Side-chain changes in a nanobody designed against an ATP cone domain-containing protein

The target is an ATP cone domain-containing protein from Pseudomonas syringae group genomosp. 7.

Target sequence: FERVQLRELMVIKKTGRKVPFNRDKLVRSFEVALRKRPVERDRIERAVSGIVRRLESSGETEISCEQIGLQVLEAMKSLDDVGFVRYAS

Starting nanobody, numbered sequentially rather than by an antibody scheme: QVQLQESGGGLVQAGGSLRLSCAASGRLSSITVYGWFRQAPGKEREFVAAVASTTDLTYNADSVKGRFTISRDNAKNTVSLQMNSLKPEDTAVYYCAAIRVAFDEPRGEHYWGQGTQVTVSS

However plausible, the structures and binding effects described here are computed predictions, not measurements.

The first variant, Phe103→Val in the binder's CDR3, underperforms in silico against the starting design, which serves as the baseline. The phenylalanine lies among target Phe21, Lys25, Leu26, Cys65 and Ile68. Valine keeps the backbone hydrogen bond with target Cys65 but no longer reaches Phe21 or Lys25, and binder Asp104 loses its salt bridge to that lysine. A short branched side chain probably leaves this largely nonpolar pocket underfilled.

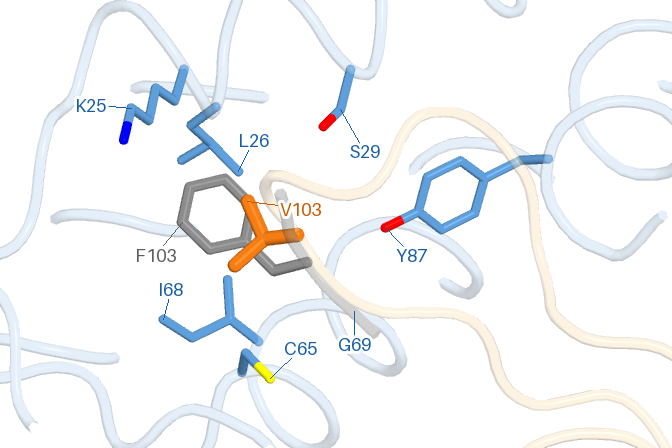
Phe103→Val near target Lys25, Leu26, Cys65 and Ile68, with the old side chain gray, the new one orange and target residues blue. Dashes in these pictures mark polar contacts in a single prediction; the description keeps to bonds found in a majority of the models.

Glu105→Phe, also in CDR3, is inferior by the score. The glutamate only grazes target Lys13, Lys14 and Cys65, yet with phenylalanine the binder cannot be placed reliably. An acid may suit these two lysines better than a bulky hydrophobic ring does.

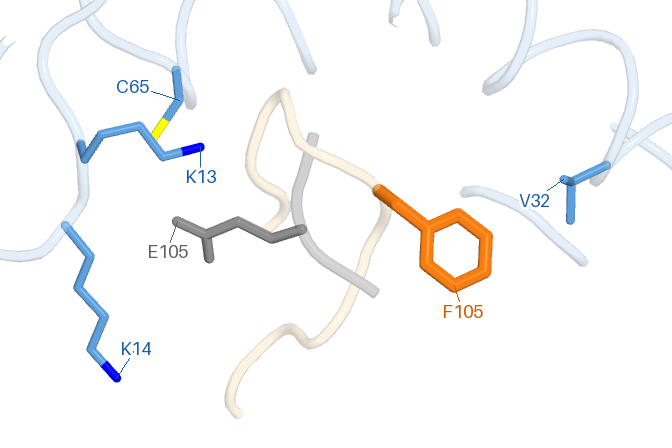
Glu105→Phe, superimposed on the baseline pose, near target Lys13, Lys14 and Cys65.

In CDR1, Thr32→Arg is predicted to diminish binding. Threonine rests against target Glu66 and Leu70, whereas the arginine variant has no dependable pose. Arginine could in principle pair with the glutamate, but it may be too long for the space.

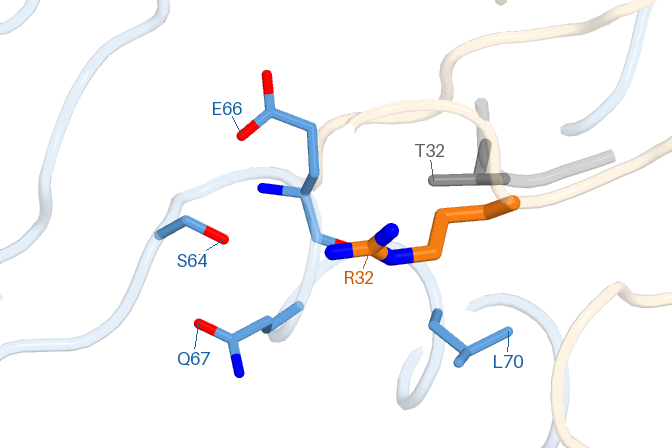
Thr32→Arg beside target Glu66, Gln67 and Leu70.

The double CDR3 change Val101→Ser/Asp104→Glu is far inferior by the score. In the baseline, the valine touches target Tyr87 and Ala88, and the aspartate forms salt bridges with target Lys13 and Lys25. The variant's placement is uncertain. Either the loss of nonpolar surface or the lengthening of the acid could be responsible.

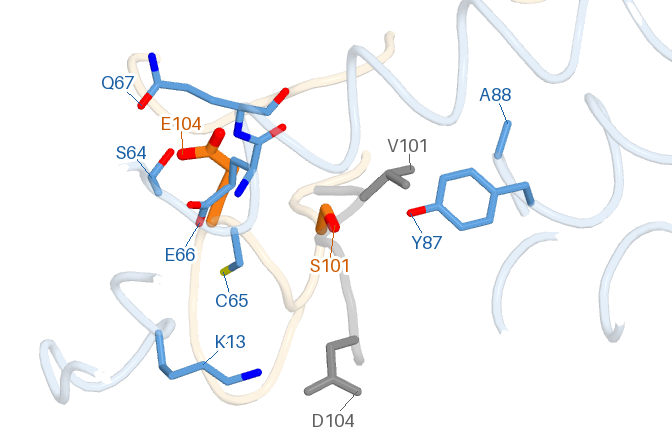
Val101→Ser/Asp104→Glu, superimposed on the baseline pose, with target Lys13, Tyr87 and Ala88.

Thr32→Asn outperforms the starting design in silico and becomes the baseline. This CDR1 position trades its packing against target Glu66 and Leu70 for a hydrogen bond to the Glu66 backbone, while binder Val101 exchanges a contact with target Ala88 for one with Gly69. The amide seems to have a suitable reach for the main chain of this target helix.

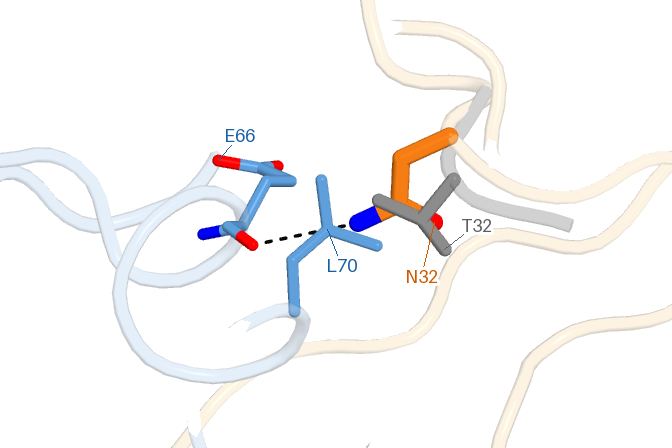
Thr32→Asn beside target Glu66 and Leu70.

With Ala102→Ser in CDR3, binding is predicted to diminish. Both residues lie against target Cys65, and the serine variant adds a hydrogen bond from its backbone to target Tyr87. The contacts do not explain the decline, although a partly buried hydroxyl may carry a cost in shedding water.

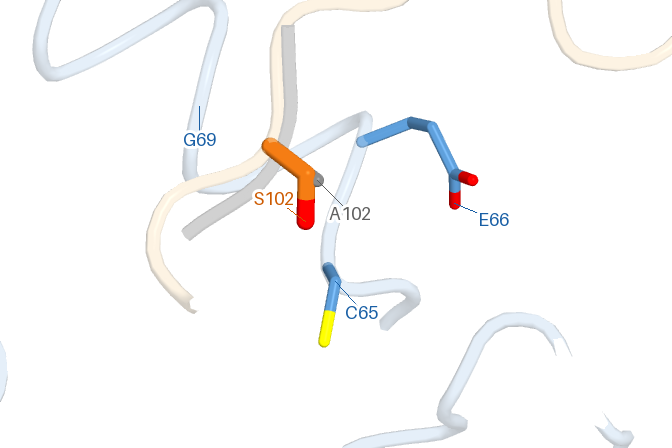
Ala102→Ser near target Cys65, Glu66 and Gly69.

Asn32→Ala in CDR1 underperforms in silico by a wide margin. Alanine touches target Leu70 but cannot make the hydrogen bond to the Glu66 backbone. Farther away, binder Phe47 and Leu57 lose contact with target Val85 and Glu74, respectively. The result supports the inference that the asparagine helps to seat the binder.

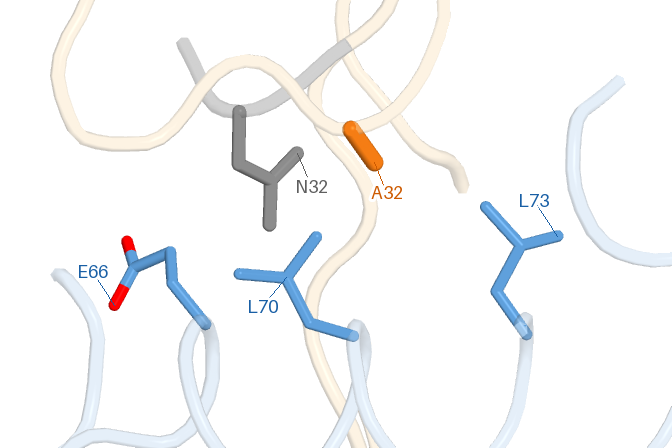
Asn32→Ala with target Glu66, Leu70 and Leu73.

Phe103→Gln is predicted to diminish binding sharply. In this baseline the CDR3 ring contacts target Val11 as well as its earlier partners, whereas glutamine yields no trustworthy model of the complex. A flexible polar amide is presumably a poor substitute for a ring among so many hydrophobic side chains.

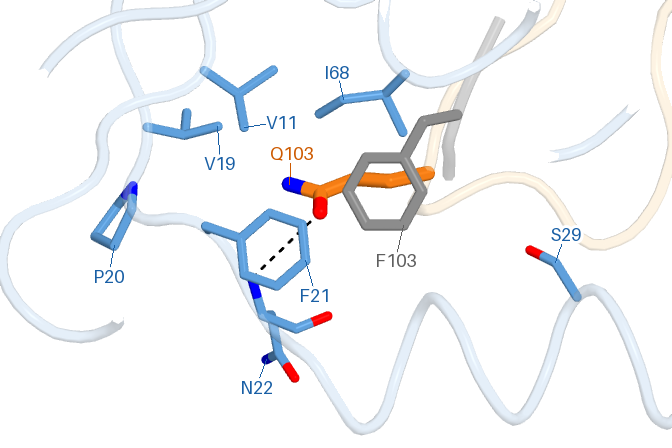
Phe103→Gln near target Val11, Phe21, Asn22 and Ile68.

Gly108→Pro, later in CDR3, is superior by the score and joins Asn32 in the baseline. Glycine makes only glancing contact with target Tyr87 and Ser89, while the proline ring settles against Ala88 and Ser89. Proline also restricts the backbone, so a stiffer loop may contribute alongside the added packing.

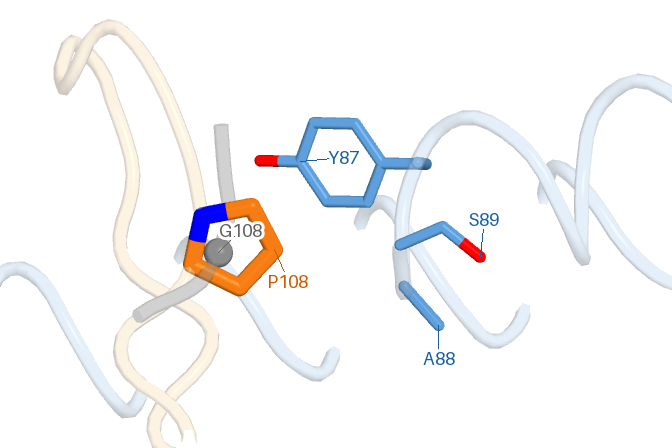
Gly108→Pro beside target Tyr87, Ala88 and Ser89.

Thr55→Gly/Phe103→Tyr, spanning CDR2 and CDR3, is predicted to boost binding, and both changes are carried forward. Threonine scarcely meets target Glu74, and glycine has no lasting contact. Tyrosine retains the phenylalanine's contacts, adding a hydrogen bond to the backbone of target Asn22 and another from its own backbone to target Ser29. Binder Ser30 and Leu57 now reach target Glu66 and Leu73, although the salt bridge from binder Asp104 to target Lys25 disappears. This variant alone cannot apportion the gain between the two changes.

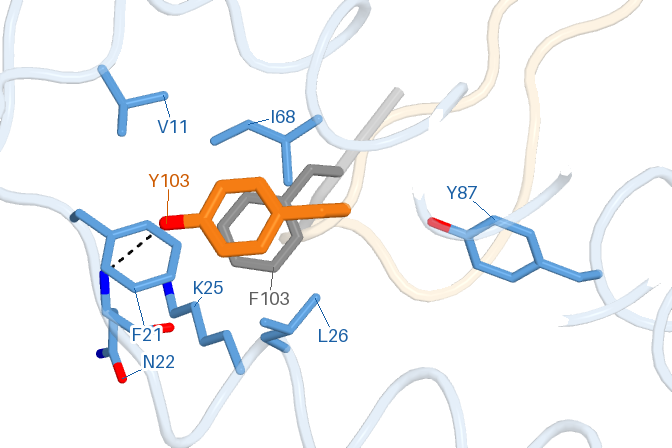
Phe103→Tyr among target Val11, Phe21, Asn22, Lys25 and Leu26.

Asn32→Arg/Tyr103→Thr greatly underperforms in silico. It removes both the CDR1 amide that bonds to target Glu66 and the CDR3 ring that fills the pocket around target Phe21, and no reliable pose remains. Earlier results at these positions suggest that both changes could do harm.

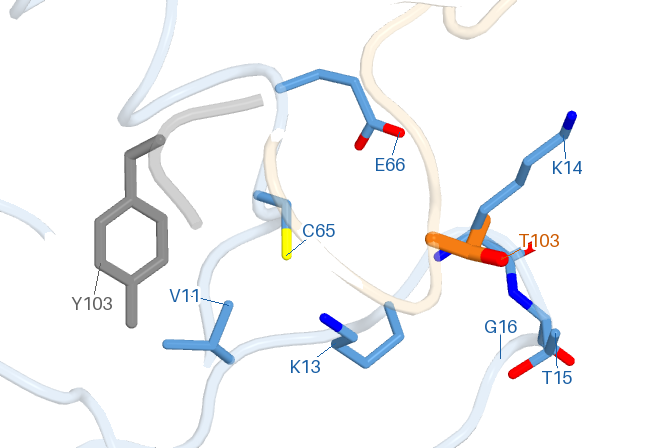
Tyr103→Thr, superimposed on the baseline pose, with target Val11, Lys13, Lys14 and Cys65.

By the score, Ala102→Thr/Tyr103→Phe is inferior to the baseline. Threonine preserves the alanine's contact with target Cys65 and its backbone hydrogen bond to target Tyr87. Phenylalanine gives up the interactions with target Val11, Asn22 and Ser29, while binder Asp104 regains its salt bridge to target Lys25. Those lost interactions or crowding by the branched threonine could account for the result.

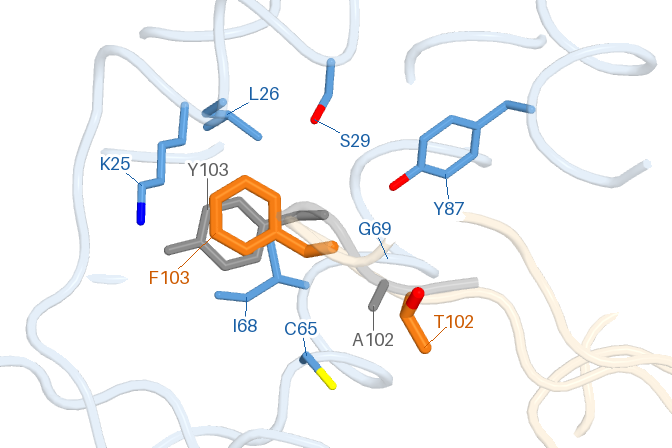
Ala102→Thr/Tyr103→Phe near target Lys25, Ser29, Cys65 and Tyr87.

Ala102→Ile on its own underperforms in silico. Isoleucine extends the packing from target Cys65 to Glu66, but the neighbouring binder Tyr103 loses its backbone hydrogen bond with Cys65. Together with the serine and threonine variants, this suggests that anything larger than alanine fits poorly where the loop meets the helix.

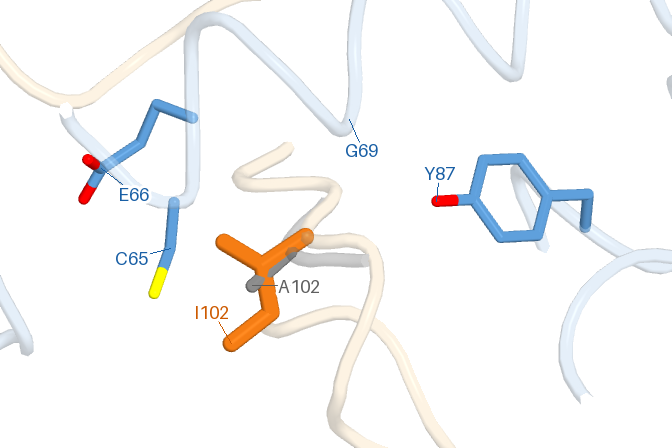
Ala102→Ile with target Cys65, Glu66, Gly69 and Tyr87.

Tyr59→Ser in CDR2 leaves predicted binding about the same, and the baseline keeps its tyrosine. The ring spreads over target Lys77, Asp81, Phe84 and Val85, whereas serine touches only Phe84. A broad contact can apparently contribute little, for reasons that the contacts themselves do not reveal.

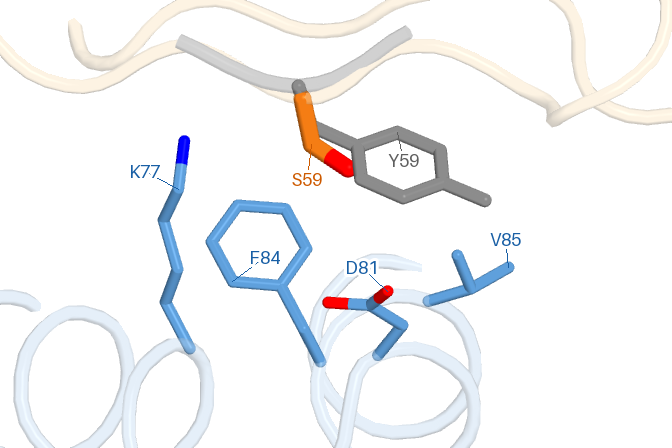
Tyr59→Ser beside target Lys77, Asp81, Phe84 and Val85.

In CDR3, Tyr103→Leu is far inferior by the score. The tyrosine's pocket contacts and hydrogen bonds give way to an uncertain placement of the binder. Since leucine is itself nonpolar, hydrophobicity seems insufficient here, and the pocket probably needs the size and flat shape of an aromatic ring.

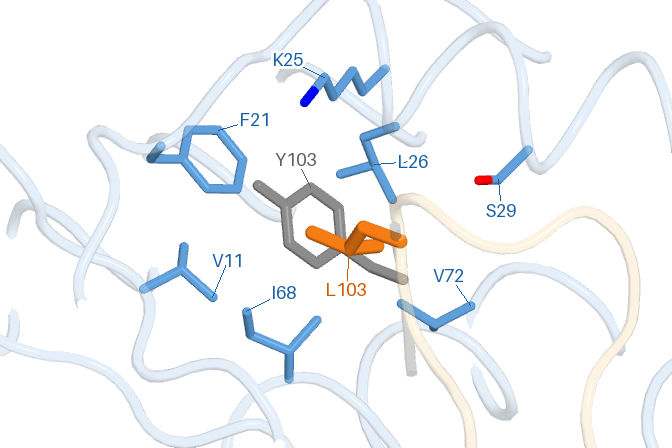
Tyr103→Leu near target Val11, Phe21, Leu26 and Ile68.

The reversion Tyr103→Phe performs about on a par with the baseline in silico, so tyrosine stays. Phenylalanine loses the interactions with target Val11, Asn22 and Ser29 but holds the rest of the pocket, and the returning salt bridge between binder Asp104 and target Lys25 may compensate. The hydroxyl thus appears dispensable. By inference, Gly55 may have mattered in the earlier paired gain despite its lack of contacts, and Thr102 is the likelier cause of the decline with Ala102→Thr/Tyr103→Phe.

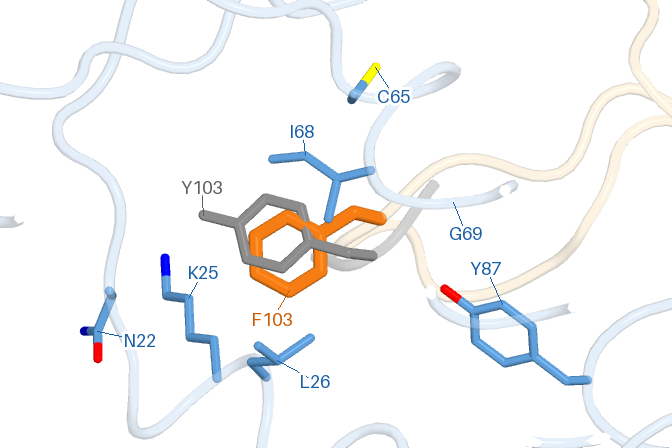
Tyr103→Phe with target Asn22, Lys25, Leu26, Cys65 and Ile68.

Ala52→Leu in CDR2 is predicted to boost binding and enters the baseline. Alanine only brushes target Leu70, while leucine fits against Leu70, Leu73, Glu74 and Phe84. Binder Asn32 and Val33 also come to touch target Leu73, and binder Ala50 meets target Phe84. Some contacts lapse, including that of binder Leu57 with target Leu73, but filling this mostly hydrophobic gap seems to outweigh them.

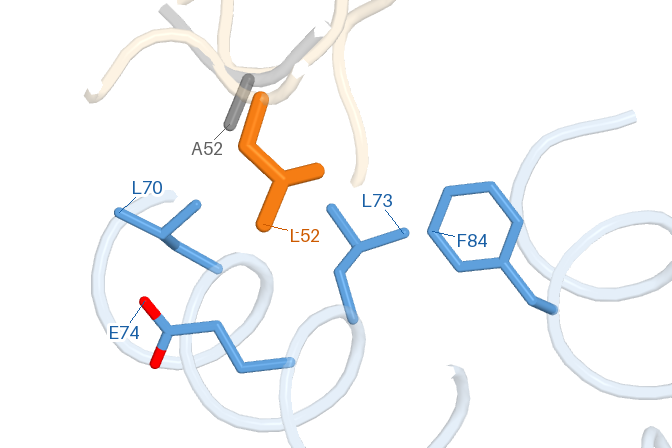
Ala52→Leu among target Leu70, Leu73, Glu74 and Phe84.

The best design overall carries Thr32→Asn/Ala52→Leu/Thr55→Gly/Phe103→Tyr/Gly108→Pro. It far outperforms the starting nanobody in silico, and its interface is modelled with confidence.

Final sequence: QVQLQESGGGLVQAGGSLRLSCAASGRLSSINVYGWFRQAPGKEREFVAAVLSTGDLTYNADSVKGRFTISRDNAKNTVSLQMNSLKPEDTAVYYCAAIRVAYDEPRPEHYWGQGTQVTVSS

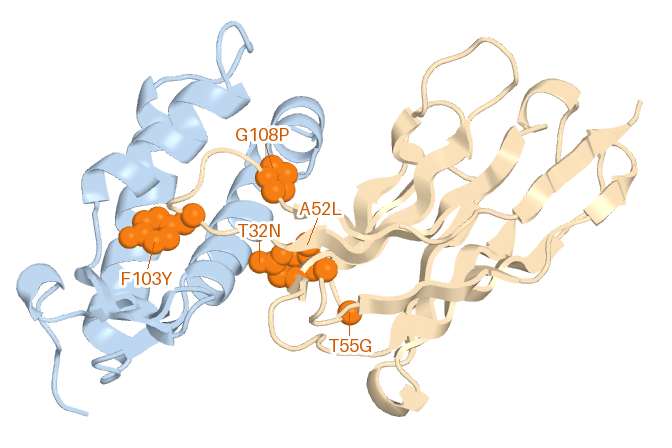
The whole final complex, with the target pale blue, the binder pale orange and side chains that differ from the start as orange spheres.

The predictions favor a binder with an aromatic residue at position 103, either tyrosine or phenylalanine, in the target pocket formed by Phe21, Lys25, Leu26, Cys65 and Ile68. They also favor a small alanine beside it at 102, asparagine at 32 to bond with the target Glu66 backbone, leucine at 52 to cover target Leu70, Leu73 and Phe84, and proline at 108 against target Ala88 and Ser89. Support for glycine at 55 is less direct. Charge pairing completes the modelled interface, with binder Asp104, Glu105 and Glu109 facing target Lys13 and Lys14, and binder Arg100 facing target Glu66, although most of these pairs are not tested individually.

Binder position 59 tolerates serine in place of tyrosine. The predictions disfavor nonaromatic residues at 103, larger side chains at 102, arginine or alanine at 32, phenylalanine at 105, and serine at 101 combined with glutamate at 104.